Tuning a minibinder against a bacterial plasmid maintenance system killer

The surface this binder covers is a patch of strands and neighbouring loops on a bacterial protein, the plasmid maintenance system killer. The strands expose an isoleucine and a tryptophan, with acidic residues close by, while one loop offers a leucine, a lysine and two glycines.

Target sequence: MSIRSFKDADTQRVWDGESPKRIARNLLKVEDRKLTMIDSAKSLDDLRVPPSNHLEALKGKRLGQHSIRINIQWRVCFTWIDGEAWDVQIVDYHDESKRRK

Starting binder, 86 residues: MLEEVKREMRKLKKAIKKGKIKEAKRIAKRLAKLMKEYIKKNSSSDAEVIRYLYKLIKAILKNNEFSPDLLNALSNVLDIVLIKLQ

Structure prediction before any mutation:
Amino acid sequence: MSIRSFKDADTQRVWDGESPKRIARNLLKVEDRKLTMIDSAKSLDDLRVPPSNHLEALKGKRLGQHSIRINIQWRVCFTWIDGEAWDVQIVDYHDESKRRK
Amino acid sequence: MLEEVKREMRKLKKAIKKGKIKEAKRIAKRLAKLMKEYIKKNSSSDAEVIRYLYKLIKAILKNNEFSPDLLNALSNVLDIVLIKLQ
């Protein structure tokens, strides 16, 4: 079990099987699956499969974090240290992607 | 040696919280040297955690920008690392 902490309450609620208002209900199944992948991973390389995860080391305000994709808009961000995932967060990446353009 | 590394981590976190950018940069440089020495002498789980932080700090120092965003990111990692090193 590699997940050690969540960055926000909504991400914790998804992990607990709840349906927080901020996060679209049609994504809950995919979100839970992605969180389960992170919790089951023994190393970052485990998260490169499937390739659609698009495992990425982040920059700027998220330096030190990685992300995997839920869809074109949403990602799960986390800090991976020595086999553990810290500060796991479901993030709306649409705004961050637009800003980088 | 580990206690000195942890002490410098706490000093860095305090300097970041107070917005003391030049002080934070000086502490980060000293901390990087201490972590490099620790990593050379140790090959434990603690050393792997310190290696992660060392790489992050080196990347920030190489960038030559101690922006609020980068310092906040570093502070978040310091919180995690200090927990793991207890």
């Amino acid at each position: 079990m590699s997940i050690r902490s969540f960055k926000d309450a909504d991400t914790q609620r998804v992990w607990d099987g709840e349906s927080p208002k901020r996060i679209a209900r049609n994504l809950l199944k995919v979100e839970d699956r992605k969180l389960t992948m992170i919790d089951s991973a023994k190393s970052l390389d485990d998260l490169r499969v499937p390739p659609s995860n698009h495992l990425e080391a982040l920059k700027g305000k998220r330096l030190g974090q990685h992300s995997i994709r839920i869809n074109i808009q949403w990602r799960v961000c986390f800090t991976w240290i020595d086999g553990e995932a810290w500060d796991v967060q479901i993030v709306d990446y649409h705004d961050e992607s637009k800003r980088r353009k | 040696m580990l206690e000195e590394v942890k002490r410098e981590m706490r000093k860095l976190k305090k300097a970041i919280k107070k917005g003391k950018i030049k002080e934070a940069k000086r502490i980060a440089k000293r901390l990087a040297k201490l972590m490099k020495e620790y990593i050379k002498k140790n090959s434990s789980s603690d050393a792997e955690v310190i290696r992660y932080l060392y790489k992050l700090i080196k990347a920030i120092l190489k960038n030559n920008e101690f922006s609020p965003d980068l310092l906040n990111a570093l502070s978040n990692v310091l919180d995690i690392v200090l927990i793991k090193l207890q």

The binder's third helix reaches from the target's Asp82 and Ile81 to its Leu63. The fourth helix meets target Lys61 and Leu63, then lies across the strands around Trp86. All structures and binding effects here are computational predictions, and none was measured. Each candidate is built from, and compared with, the incumbent, meaning the best design so far. Changes always refer to binder residues.

1. Problem: What does changing Asp69 to Glu do? Solution: Predicted binding is about the same, and Asp69 stays. Both acids rest against target Lys61 from the fourth helix, so the extra carbon seems to add little.

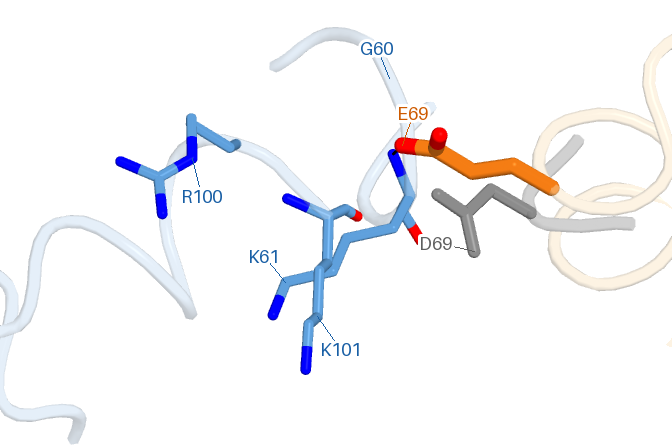
Asp69 to Glu near target Gly60 and Lys61, with the old side chain gray, the new one orange and target residues blue. Dashes in these pictures mark polar contacts in a single prediction; a bond that most other predictions lack is treated as absent in the text.

2. Problem: How does Lys84 to Met, late in the fourth helix, fare? Solution: The modelled interaction gets stronger, and this becomes the incumbent. Methionine gives up lysine's salt bridge to target Glu84 but lies against that residue, Ile81 and Trp86. A flexible, uncharged chain probably suits this greasy patch, even though binder Ser45 loses its hydrogen bond to target Asp82 and binder Ile80 loses contact with target Ile81.

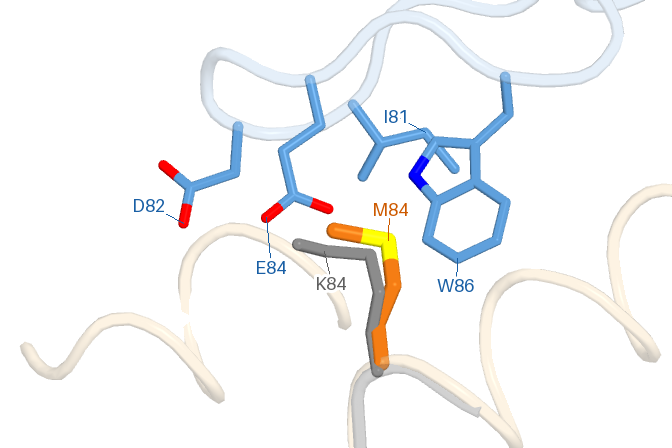
Lys84 to Met, with target Ile81, Glu84 and Trp86.

3. Problem: What follows from changing Tyr52 to Ala in the third helix? Solution: The candidate is a far poorer predicted binder and is dropped. Tyrosine hydrogen-bonds to the backbone of target Gly64 and presses on Ile81, whereas alanine only grazes Ile81. A methyl group is probably too short to fill the space.

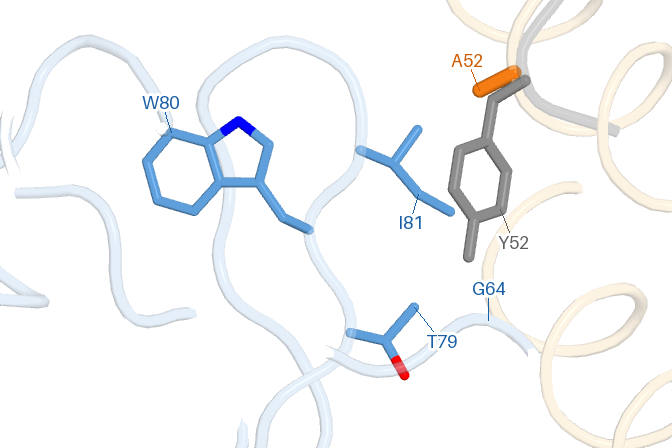
Tyr52 to Ala, with target Gly64 and Ile81.

4. Problem: What about Val49 to Phe together with Ile80 to Arg? Solution: The pair is computed to be highly unfavorable, so the incumbent stands. Val49 had touched target Ile81, and Ile80 had touched target Thr79 and Trp86. The new complex cannot be placed reliably, so crowding by the ring or a misplaced charge are only guesses.

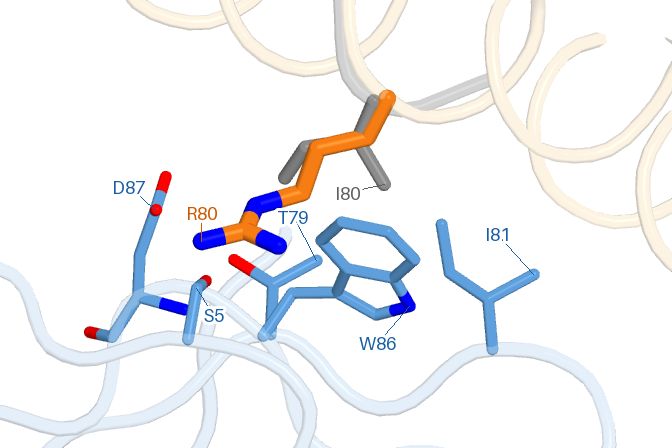
Ile80 to Arg, laid onto the earlier design's pose, with target Thr79, Ile81 and Trp86.

5. Problem: How do Ile80 to Tyr and Ile83 to Phe perform together? Solution: The candidate is predicted to bind far worse and is set aside. Both isoleucines lean on target Trp86 from the fourth helix. Two aromatic rings may be too bulky there, but no dependable binding arrangement emerges to show it.

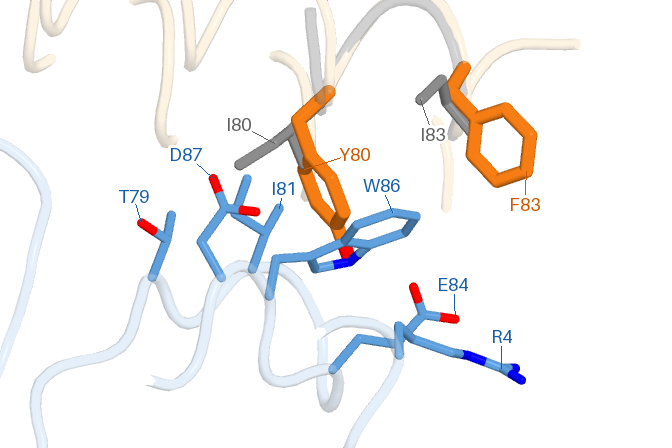
Ile80 to Tyr and Ile83 to Phe, laid onto the earlier design's pose, with target Thr79, Ile81 and Trp86.

6. Problem: What is the effect of Tyr52 to Ser? Solution: The modelled interaction gets much weaker, and Tyr52 remains. The binder's position becomes uncertain. Serine has a hydroxyl but, like alanine, presumably lacks the reach that lets tyrosine meet target Ile81.

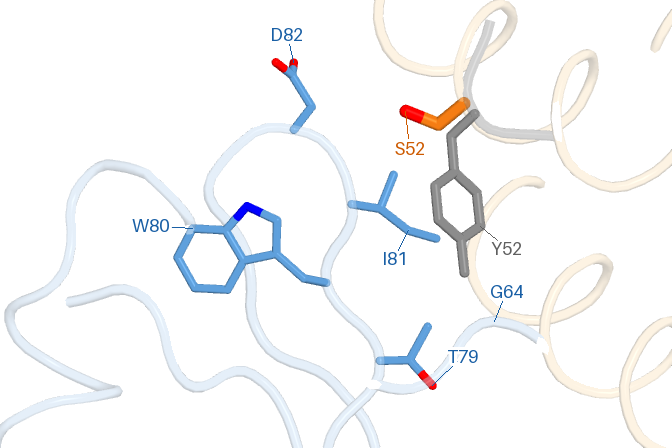
Tyr52 to Ser, with target Gly64 and Ile81.

7. Problem: What happens with Ile60 to Arg plus Asp69 to Glu? Solution: This is a poorer predicted binder, and neither change is kept. Glu69 forms a salt bridge with target Lys61, but Arg60 merely brushes the loop where isoleucine sat against target Leu63. Binder Leu70 also shifts from target Leu63 to Lys61. Uncovering the target's leucine may cost more than the charge pair returns.

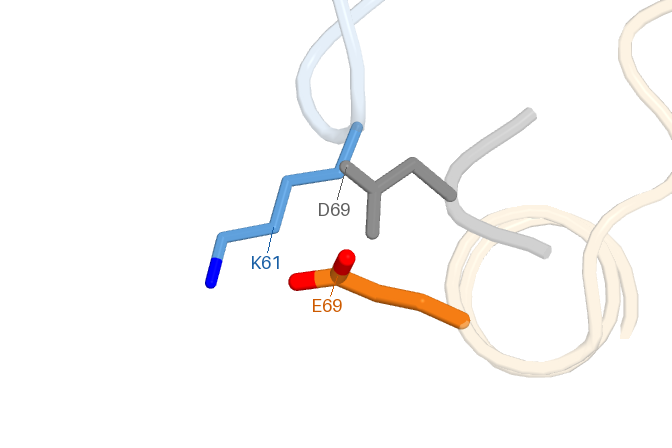
Asp69 to Glu, with target Lys61.

8. Problem: Where do Tyr52 to Phe and Ile80 to Asn lead? Solution: Together they are computed to be strongly unfavorable, and the incumbent holds. Phenylalanine lacks the hydroxyl that bonded to target Gly64, and asparagine replaces a nonpolar neighbour of target Trp86 with a polar one. The predicted complex is unreliable, and the two effects cannot be separated.

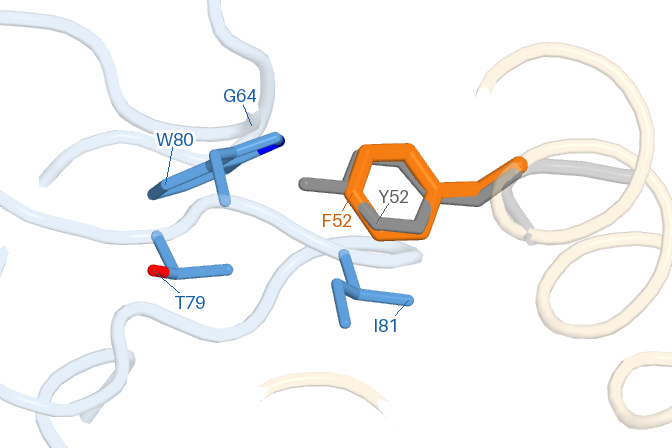
Tyr52 to Phe, laid onto the earlier design's pose, with target Gly64 and Ile81.

9. Problem: What about Glu48 to Arg with Ile60 to Met, both in the third helix? Solution: The candidate is predicted to bind better and becomes the incumbent. Glu48 had put one acid against another, target Asp82, whereas arginine forms a salt bridge with it. Met60 keeps the contact with target Leu63, and binder Leu70 gains one with target Gly60. The charge reversal is a plausible cause, though neither change is tested alone.

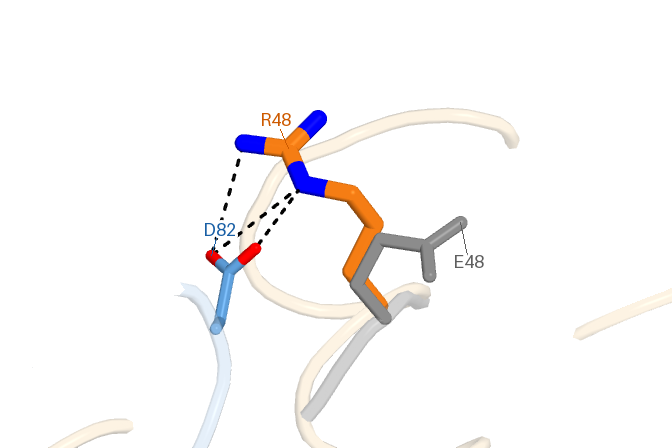
Glu48 to Arg, with target Asp82.

10. Problem: How does the design respond to Leu56 to Glu and Ile80 to Val? Solution: The modelled interaction gets far weaker, so both are discarded. Glu56 hardly reaches target Leu63, which leucine had covered, and binder Met60 loses that contact too. On the target's strands, valine keeps Trp86 but lets go of Thr79 and Asp87. Packing apparently thins in both regions.

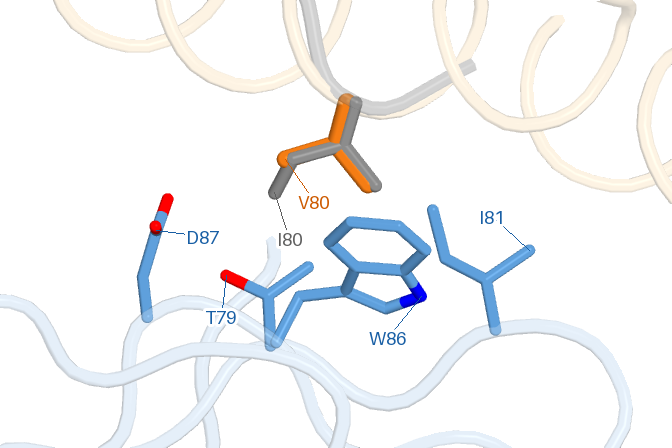
Ile80 to Val, with target Thr79, Trp86 and Asp87.

11. Problem: What comes of Val49 to Lys with Leu56 to Val? Solution: The result is a much poorer predicted binder, and the incumbent stays. Lys49 still meets target Ile81 and adds a salt bridge to Asp82, while Val56 still meets target Leu63. These contacts do not explain the loss.

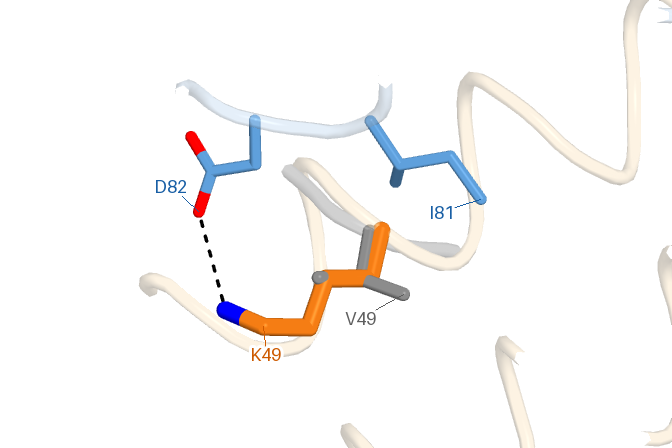
Val49 to Lys, with target Ile81 and Asp82.

12. Problem: What does Leu70 to Glu do, early in the fourth helix? Solution: It is computed to be favorable and joins the incumbent. Glutamate touches target Gly60 and Leu63 just as leucine did, and binder Leu56 gains contact with target Gly64. An acid may suit a loop that carries lysine, but no salt bridge appears, so the reason is uncertain.

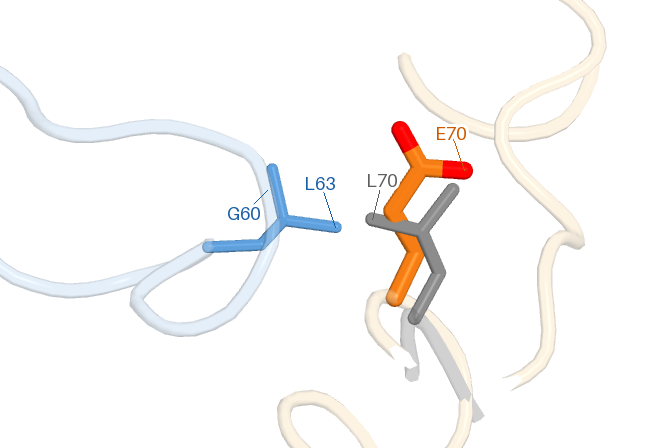
Leu70 to Glu, with target Gly60 and Leu63.

13. Problem: How do Arg48 to Val and Leu56 to Gln fare? Solution: The candidate is predicted to bind worse and is not kept. Valine touches target Asp82 without the salt bridge, and glutamine only skims target Leu63 and Gly64, where leucine nestled. Either loss could be responsible.

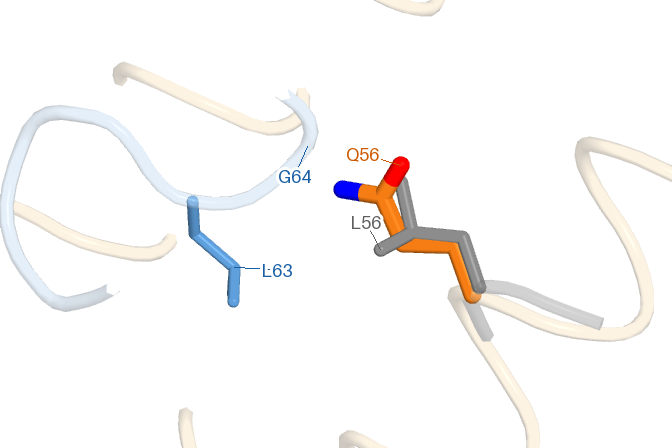
Leu56 to Gln, with target Leu63 and Gly64.

14. Problem: What follows from Ser45 to Asn plus Ile80 to Pro? Solution: The modelled interaction gets weaker, leaving the incumbent in place. Position 45 has only a glancing contact with target Asp82 either way. Proline keeps target Ile81 and Trp86 but loses Thr79, and its lack of a backbone amide hydrogen may disturb the fourth helix.

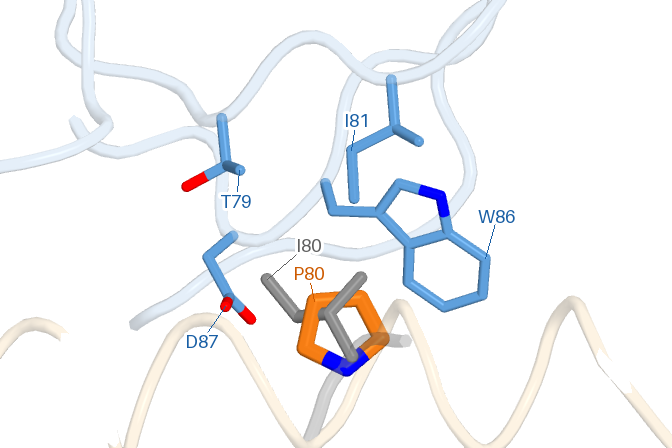
Ile80 to Pro, with target Thr79, Ile81 and Trp86.

15. Problem: What happens on changing Tyr52 to Glu? Solution: Predicted binding is essentially unchanged, and Tyr52 stays. Glutamate loses the hydrogen bond to target Gly64 but still rests on Ile81. Taken with the alanine and serine results, this suggests that reaching Ile81 matters more than that bond.

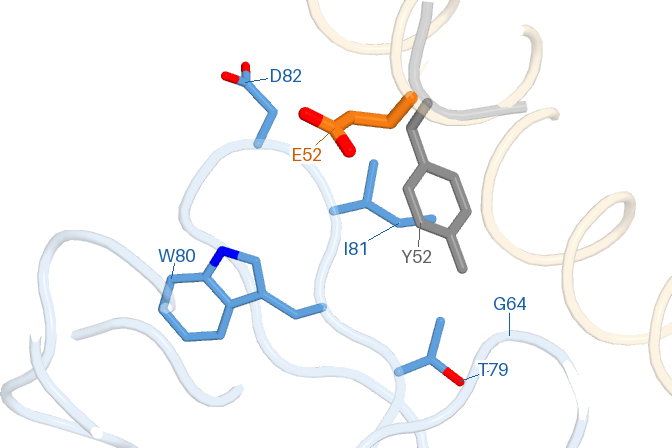
Tyr52 to Glu, with target Gly64, Ile81 and Asp82.

16. Problem: What is the effect of Ile83 to Glu? Solution: The change is computed to be roughly neutral and is not carried forward. Both side chains lie against target Trp86, perhaps because glutamate's carbon stem can stand in for isoleucine while its charge faces water.

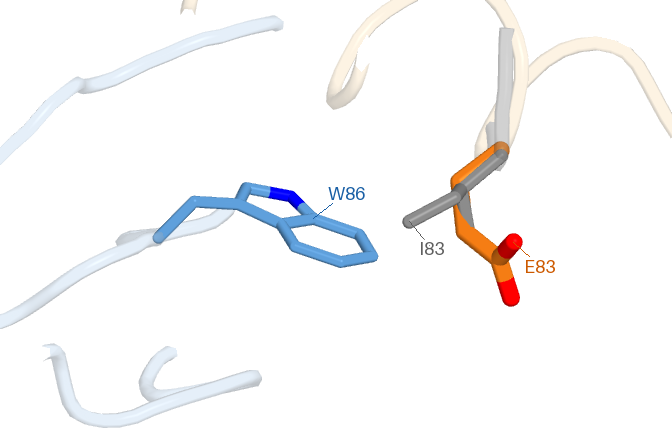
Ile83 to Glu, with target Trp86.

17. Problem: How does Met84 to Phe perform? Solution: The candidate is predicted to bind far worse, so Met84 remains. Both residues touch target Ile81, Glu84 and Trp86, so the contacts offer no explanation. A rigid ring may fit badly where methionine can bend.

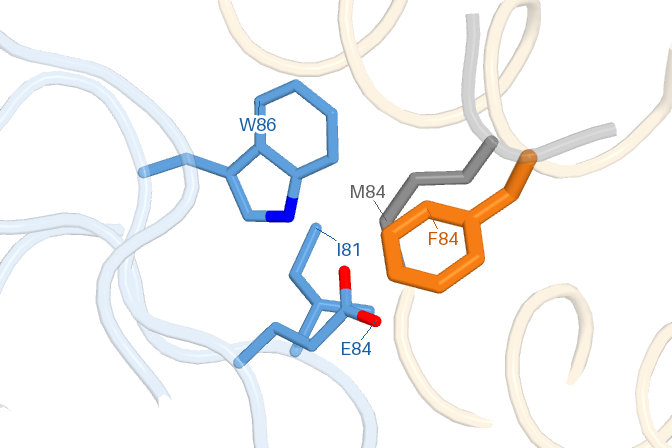
Met84 to Phe, with target Ile81, Glu84 and Trp86.

18. Problem: What about Arg48 to Asp together with Glu70 to Phe? Solution: The modelled interaction gets much weaker, and the incumbent stands. Asp48 trades the salt bridge for a like charge beside target Asp82. Phe70 keeps the contacts with target Gly60 and Leu63, but binder Leu56 loses target Gly64. Repulsion probably contributes, though the ring may share the blame.

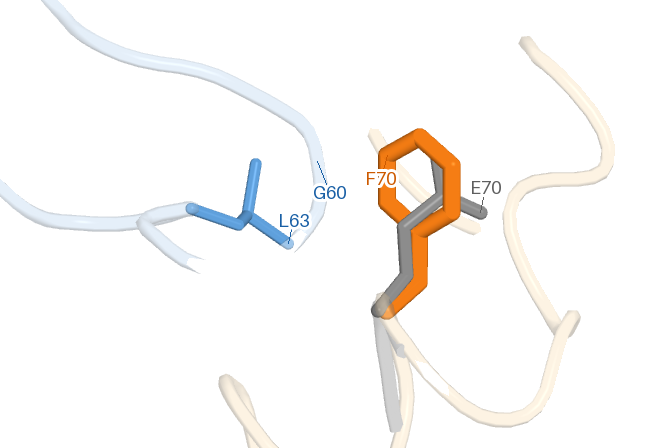
Glu70 to Phe, with target Gly60 and Leu63.

The best design overall is candidate 12, which carries Glu48 to Arg, Ile60 to Met, Leu70 to Glu and Lys84 to Met. It is a far better predicted binder than the start, and its interface is modelled with confidence.

Final sequence: MLEEVKREMRKLKKAIKKGKIKEAKRIAKRLAKLMKEYIKKNSSSDARVIRYLYKLIKAMLKNNEFSPDELNALSNVLDIVLIMLQ

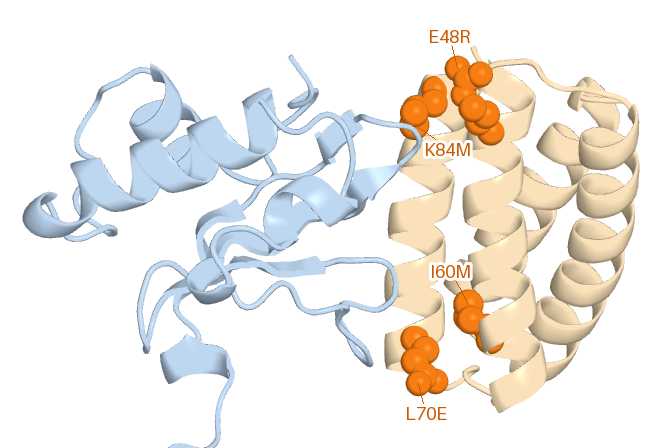
The whole final complex, with the target pale blue, the binder pale orange and side chains that differ from the start as orange spheres.

So what does this target want? On its strands, the predictions favor medium-sized nonpolar side chains over Ile81 and Trp86, supplied by binder Val49, Ile80 and a flexible Met84. Binder position 52 appears to need enough length to reach target Ile81, which tyrosine and glutamate both have, while position 83 accepts isoleucine or glutamate.

At the loops, the predictions favor covering target Leu63 with binder Leu56 and Met60, with glutamate alongside at position 70, and pairing target Asp82 with binder Arg48. The evidence for positions 48, 49, 56, 60 and 80 comes only from paired changes, so it is less certain.

The predictions argue against small residues at binder position 52, phenylalanine at 84, an acid at 48, polar replacements at 56 and exchanging Ile80 for any of the residues tried. They also suggest judging a new salt bridge together with the packing around it, since gaining one does not ensure a better predicted binder.